Q: The target is a DUF6922 domain-containing protein from the Patescibacteria group, possibly just one domain of it.

Target sequence: MLPASLRPLFWSYEFEKLNLEKDGPLIIRQVINYGRWEDWKWLLKNYGRGKVKKTIQATPASGFRPQALKLITLLLGAAEPKYASRSTR

Starting nanobody, numbered sequentially along the chain: QVQLVESGGGLVQAGGSLRLSCTASGYTISDYGMAWYRQAPGKERELVAAILDSGFTAYADSVKGRFTISRDNTKNTVSLQMDSLKPEDTAVYYCNAFRFGRGPEGEYNFWGQGTQVTVSS

The two are predicted to dock like this:
């Protein structure tokens, strides 16, 4: 269930019908583009770093605001070690 | 209205250090995240370091351990301490102010004029 506090990020959608699993790519894109740091922290907690990164990689760069994309990519690297999950053998 | 002015660039030998400063006028930086970008000739501008209004910091992998971003809200200044400089760090460095906003009102467009950093062998 999406937190009600996220409603302003989905101004052109029916918020109550958004599904966390089915609409994951849309939710990730909107939160990255239009959210604040607290919304980005929720995004990472809800989906995990791996899913968020995979979605970014699968989305054309034109689907993101360029500086939001650069900032979240940088902040993701500093906030949690993506290296620990990738270095698992 | 809002102006960001960088200083502290220059020529330095590899292994040396520089400290960049960026002072804001027209606005207080306390509500803004601050960042340093750099752009080498023929390359895209890259985000090097960011510091949020909360004080949380992040760095590009290429500069981790060598660069330190800091802010002084009482002086309306953000700084970038650059140690163990390499020729690959040669670029124009730009100060950037950004403010998260919910929906389409996020502000990412306050830039300084840039300051040249040149690292020679």

A: None of these binders has been made or tested; all structures and binding effects are computed.

Q: Does p.Thr57Tyr, in CDR2, reduce the binder's predicted affinity?

A: No, it leaves it about as is. Threonine only grazes target Ala78, and tyrosine only grazes Leu75 and Ala78. The pose shifts, trading some contacts for others, but the ring finds little to hold. The starting design remains the parent.

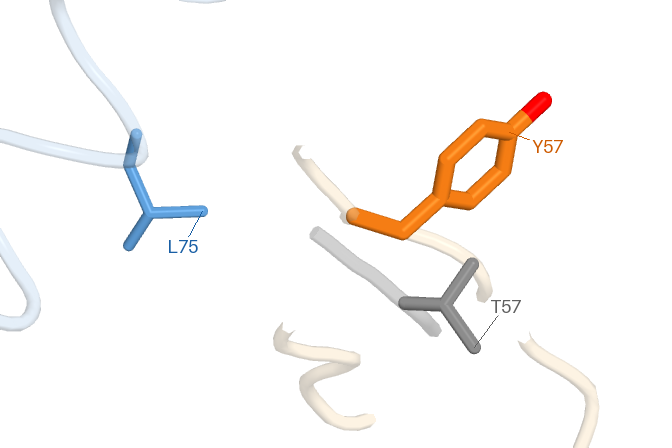
The p.Thr57Tyr site beside target Leu75, with the old side chain gray, the new one orange and target residues blue. Throughout, dashed lines are the polar contacts of just the one model drawn; the text follows the consensus of the predictions, so the two can differ.

Q: Should p.Arg102Thr, in CDR3, bind worse than the parent?

A: Yes, it is predicted to be far worse. The arginine forms a salt bridge with target Asp39, hydrogen-bonds to the Ser5 backbone and lies against Leu9 and Arg36, despite the latter's like charge. With threonine, no reliable pose emerges. A short, neutral side chain presumably cannot replace that reach and charge.

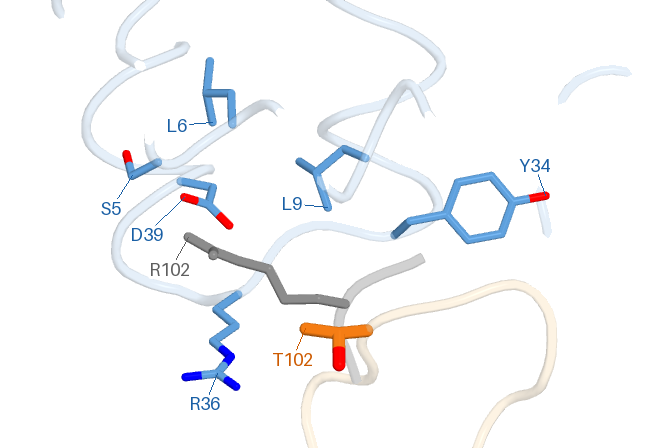
The p.Arg102Thr site with target Ser5, Leu9, Arg36 and Asp39.

Q: True or false: p.Arg102Phe changes predicted binding very little.

A: False; it deteriorates, and the pose is again uncertain. Phenylalanine offers bulk but no side-chain hydrogen bond or positive charge. Both replacements suggest that the arginine's polar tip matters, so it stays.

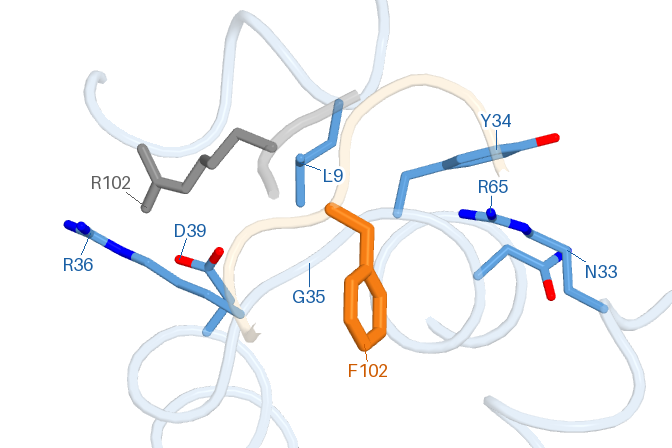
The p.Arg102Phe variant laid onto the parent's pose, near target Leu9, Arg36 and Asp39.

Q: Does p.Phe100Tyr, also in CDR3, weaken or strengthen the modelled grip?

A: It weakens it. The phenylalanine rests against target Arg36, Trp37 and Trp40, whereas the tyrosine variant cannot be placed with confidence. The added hydroxyl may be hard to accommodate here, though there is no dependable pose to confirm that.

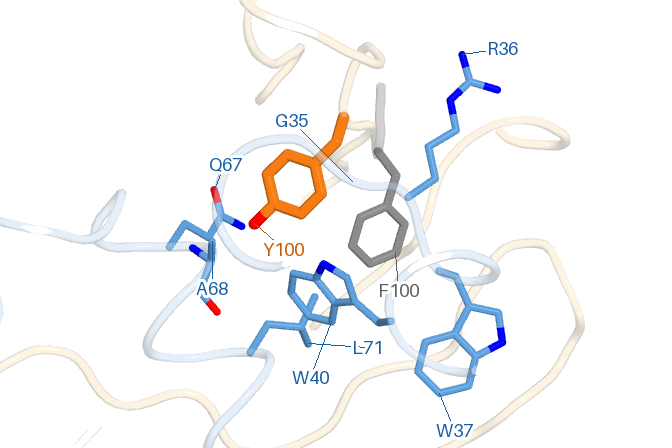
The p.Phe100Tyr site with target Arg36, Trp37 and Trp40.

Q: Is p.Pro104Glu a stronger or weaker binder than the parent?

A: Weaker, by prediction. Both residues at this CDR3 position touch target Trp11. Binder Glu107 gains a salt bridge with target Arg65, while binder Gly106 loses its backbone hydrogen bond to it. Proline may help shape the loop, and its nonpolar ring probably suits a tryptophan better than a charge does.

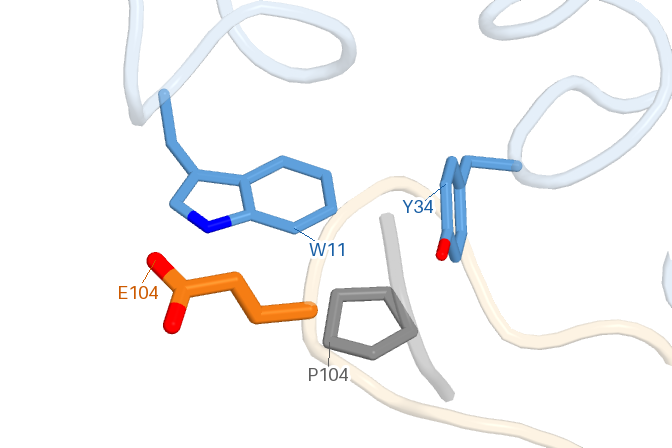
The p.Pro104Glu site with target Trp11 and Tyr34.

Q: Does p.Ala50Thr, in CDR2, lower the expected affinity?

A: No, it stays about level. Alanine hardly reaches target Leu71 and Leu74, while threonine sits against both. Binder Tyr37 gains a hydrogen bond to target Gln67, but binder Gly106 and Tyr108 lose contacts with Arg65. The changes seem to cancel, and the parent stands.

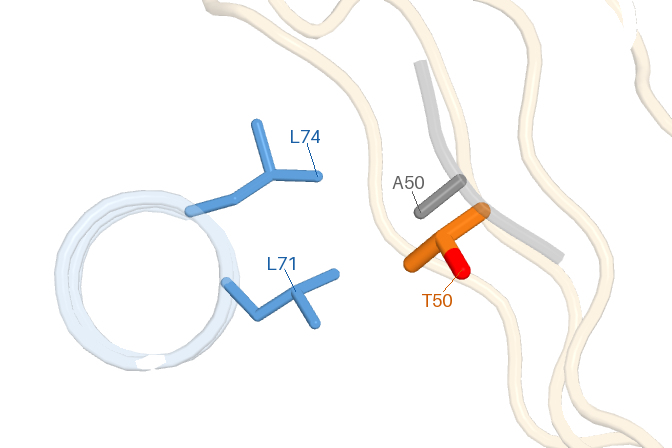
The p.Ala50Thr site with target Leu71 and Leu74.

Q: Should we expect p.Gly103Val, in CDR3, to bind worse than the parent?

A: No, about the same. The glycine's backbone hydrogen-bonds to that of target Tyr34; the valine's bonds to Arg65 instead. Binder Gly101 picks up a backbone bond with target Gly35, while binder Arg102 loses its bond to Ser5. The loop apparently rearranges for no net gain, so valine is not adopted.

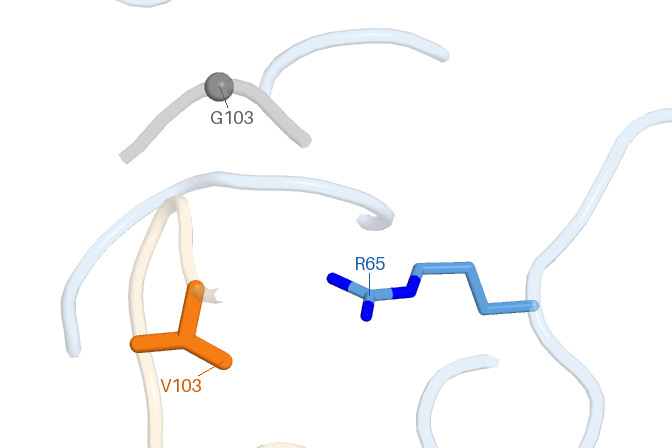
The p.Gly103Val site near target Arg65, with the old binder laid onto the new pose.

Q: True or false: p.Ser54Asp, in CDR2, makes little difference to predicted binding.

A: False; it improves. Serine has no consistent contact with the target. Aspartate lies against target Trp37, hydrogen-bonds to it and forms a salt bridge with Lys41. A carboxylate suits this pair of a hydrogen-bond donor and a positive charge, which likely explains the gain. Elsewhere, binder Glu107 pairs with target Arg65, while binder Tyr108 loses contacts. This variant becomes the parent.

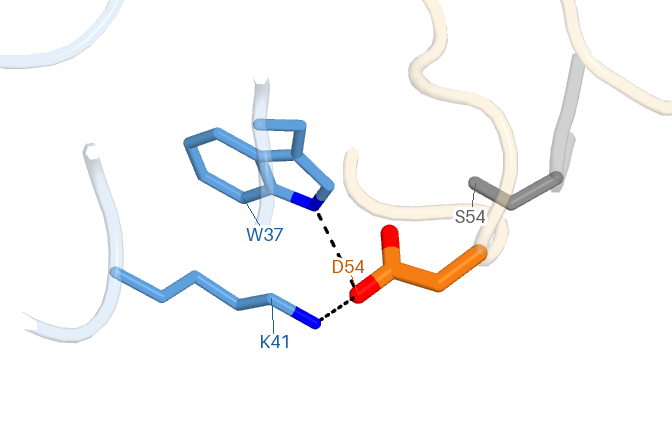
The p.Ser54Asp site with target Trp37 and Lys41.

Q: Does p.Phe98Ser, in CDR3, loosen or tighten the predicted grip?

A: It loosens it. Phenylalanine presses against target Leu71, whereas serine only brushes Gln67 and Leu71. Binder Leu47 also loses contact with target Lys70. A small polar side chain probably leaves this hydrophobic part of the helix poorly covered.

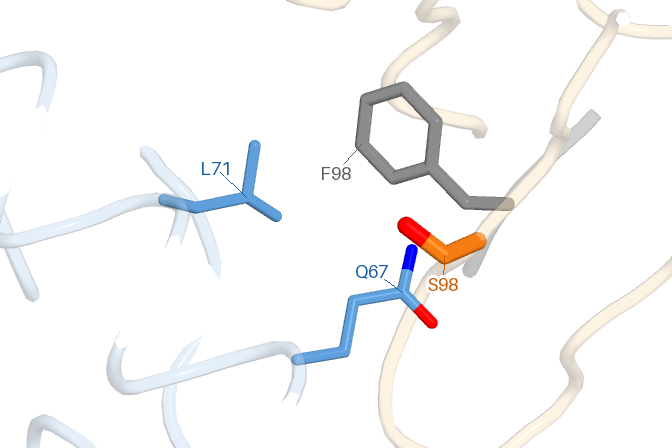
The p.Phe98Ser site with target Gln67 and Leu71.

Q: Is the variant with p.Phe56Met in CDR2 and p.Phe100Tyr stronger or weaker than the parent?

A: Its predicted binding is weaker. Binder Phe56 covers target Trp37 and Leu75, but methionine just skims Leu75. Binder Phe100 now meets target Trp40, Ala68 and Leu71; tyrosine gives up Leu71 and adds a hydrogen bond to the Ala68 backbone. Both lose hydrophobic contact. Tyrosine was unfavorable alone on the earlier parent, so methionine's share is unclear.

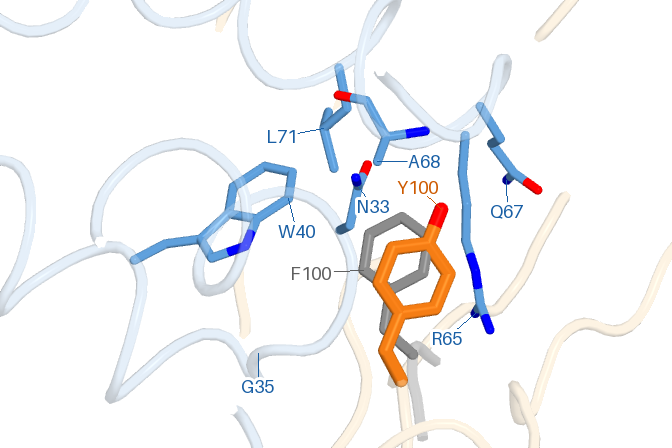
The p.Phe100Tyr site with target Trp40, Ala68 and Leu71.

Q: Does p.Leu52Ile, in CDR2, reduce the computed affinity?

A: Yes, sharply. Both isomers touch target Trp37, but nearby binder Asp54 loses its hold on Trp37 and its salt bridge with Lys41. Isoleucine branches closer to the backbone, which may disturb how the loop presents that aspartate.

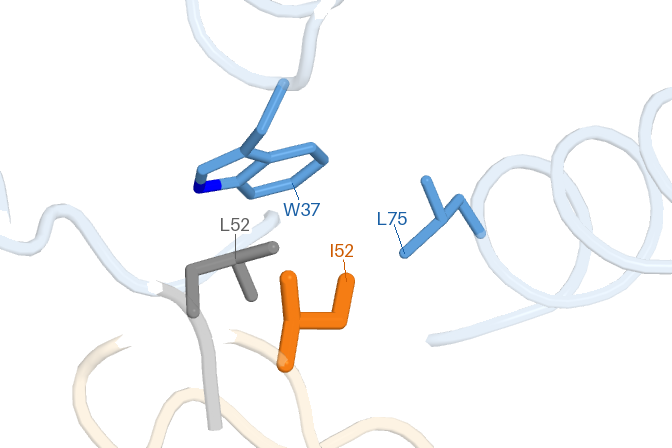
The p.Leu52Ile site with target Trp37 and Leu75.

Q: Should p.Phe100Gly bind worse than the parent?

A: No, it should bind better. The ring's contacts with target Trp40, Ala68 and Leu71 vanish, and glycine comes only lightly against Tyr34, Gly35 and Arg36. However, binder Phe98 now reaches target Gln67 and Ala68, and binder Arg99 lies along Arg36. Removing the ring may let CDR3 settle more closely, which would also fit the poor showing of the larger tyrosine. This is the new parent.

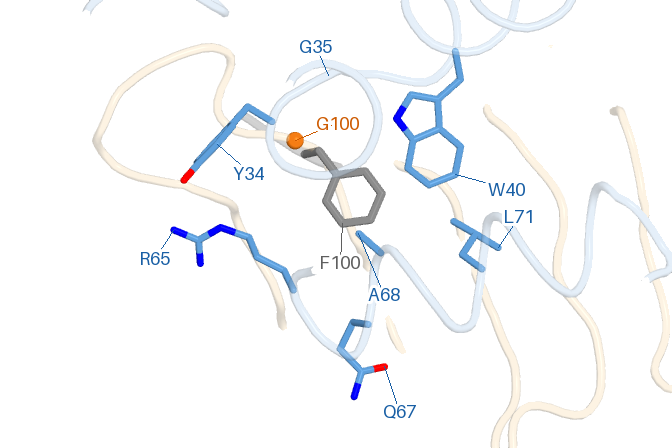
The p.Phe100Gly site with target Tyr34, Gly35, Trp40, Ala68 and Leu71.

Q: True or false: p.Leu52Phe leaves predicted binding nearly unchanged.

A: False; it improves. In this parent, leucine contacts target Trp37 and Leu75. Phenylalanine keeps both and adds Trp40, although binder Phe98 slips away from Gln67 and Ala68. The flat ring seems to fill this aromatic patch better, without isoleucine's branch near the backbone. The mutation is carried forward.

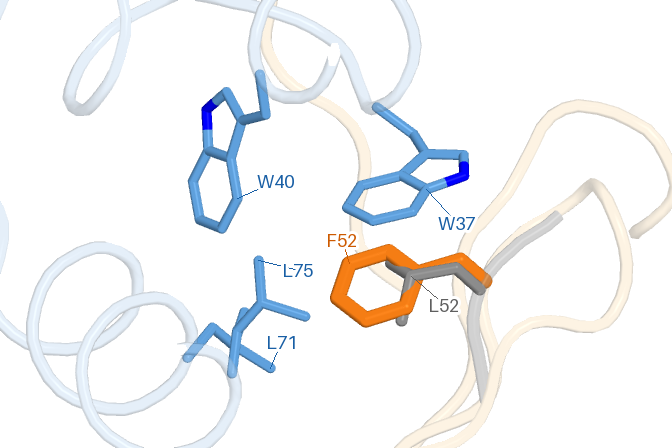
The p.Leu52Phe site with target Trp37, Trp40, Leu71 and Leu75.

Q: Do p.Phe98Thr and p.Gly100Asn together weaken or strengthen the modelled grip?

A: They weaken it. Threonine gives up phenylalanine's contact with target Leu71 and scarcely meets Gln67. Asparagine fits against target Tyr34 and Gly35, with hydrogen bonds involving Gly35 and Arg36, but binder Arg102 loses a backbone bond with Tyr34. Losing the ring at 98 is a plausible cause, given the serine result, but this step cannot separate the mutations.

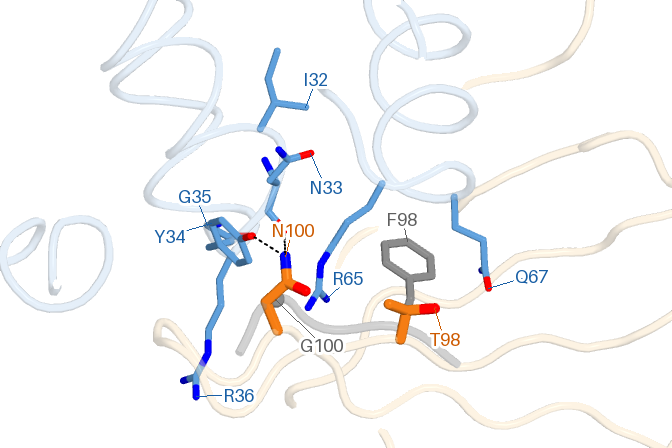
The p.Gly100Asn and p.Phe98Thr sites with target Tyr34, Gly35, Arg36 and Gln67.

Q: Is p.Ala50Glu a stronger or weaker binder than the parent?

A: Far weaker, by prediction. Alanine sits just within reach of target Leu71 and Leu74. With glutamate, the binder takes a different pose, in which the new side chain forms a salt bridge with target Arg49. Since neutral threonine was tolerated, the likely trouble is putting a longer, charged side chain against those leucines.

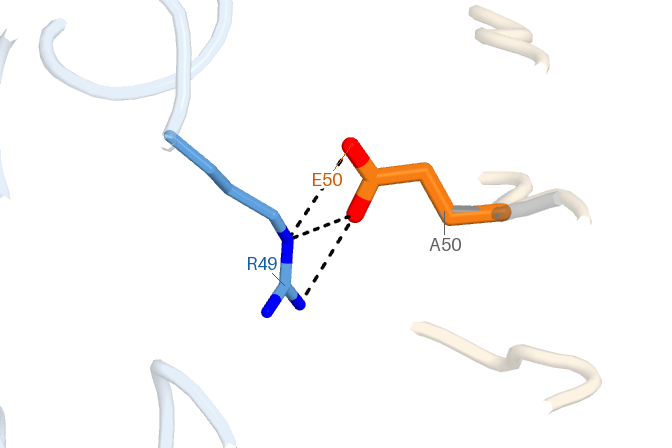
The p.Ala50Glu site near target Arg49, with the old binder laid onto the new pose.

Q: Do p.Tyr32Phe and p.Gly33Ile, both in CDR1, reduce the predicted affinity?

A: No, they raise it. Position 32 makes no lasting target contact with either ring. Glycine at 33 makes none either, but isoleucine nestles against target Trp40 and Leu71, which binder Phe100 once touched. Binder Asp31 gains a salt bridge with target Arg36, and binder Phe98 regains Gln67 and Ala68. The new hydrophobic contact is an appealing explanation, but neither mutation appears alone. Both are kept.

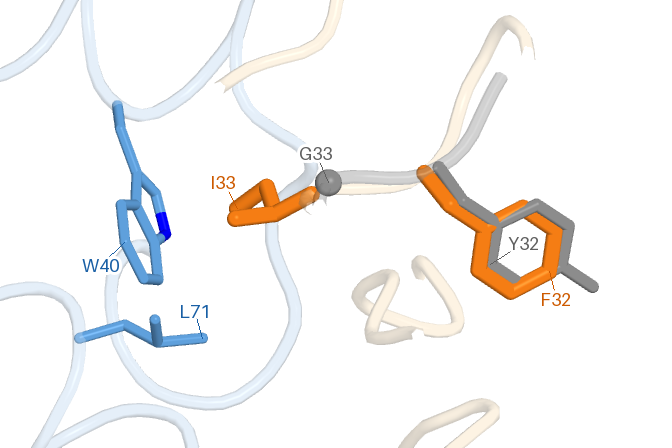
The p.Gly33Ile and p.Tyr32Phe sites near target Trp40 and Leu71, with the old binder laid onto the new pose.

Q: Which design is best overall?

A: That last variant, combining p.Tyr32Phe, p.Gly33Ile, p.Leu52Phe, p.Ser54Asp and p.Phe100Gly. It is predicted to bind far better than the starting nanobody, with a confidently modelled interface.

Final sequence: QVQLVESGGGLVQAGGSLRLSCTASGYTISDFIMAWYRQAPGKERELVAAIFDDGFTAYADSVKGRFTISRDNTKNTVSLQMDSLKPEDTAVYYCNAFRGGRGPEGEYNFWGQGTQVTVSS

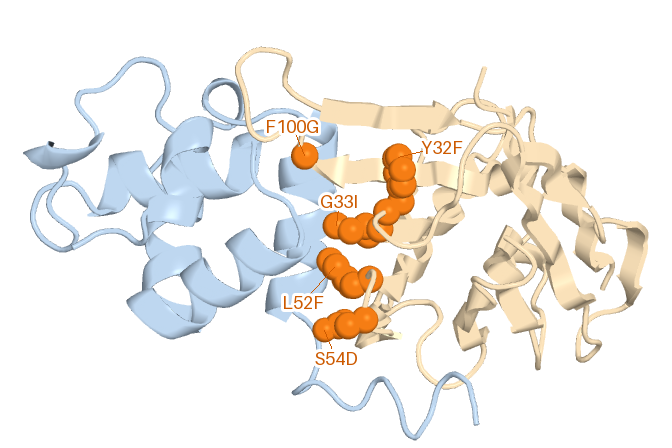
The whole final complex, with the target pale blue, the binder pale orange and side chains that differ from the start as orange spheres.

Q: What does this target want from a binder?

A: The predictions favor hydrophobic cover for the target's helical patch of Trp37, Trp40, Leu71, Leu74 and Leu75. The binder supplies it with aromatic rings at 52 and 98, along with Phe56, Leu47 and Ile33, whose individual contributions are less certain.

Around that patch, they favor matched charges: binder Arg102 reaching target Asp39 and the Ser5 backbone, and binder Asp54 meeting Trp37 and Lys41. Binder Asp31 and Glu107 also pair with target Arg36 and Arg65, though neither is varied here. In CDR3, glycine is preferred over a ring at 100, and proline over glutamate at 104, beside target Trp11.

They disfavor replacing binder Arg102, shrinking Phe98 to a small polar residue, and placing isoleucine at 52, tyrosine at 100 or glutamate at 50. Extra bulk at 57 or 103 brings no predicted benefit.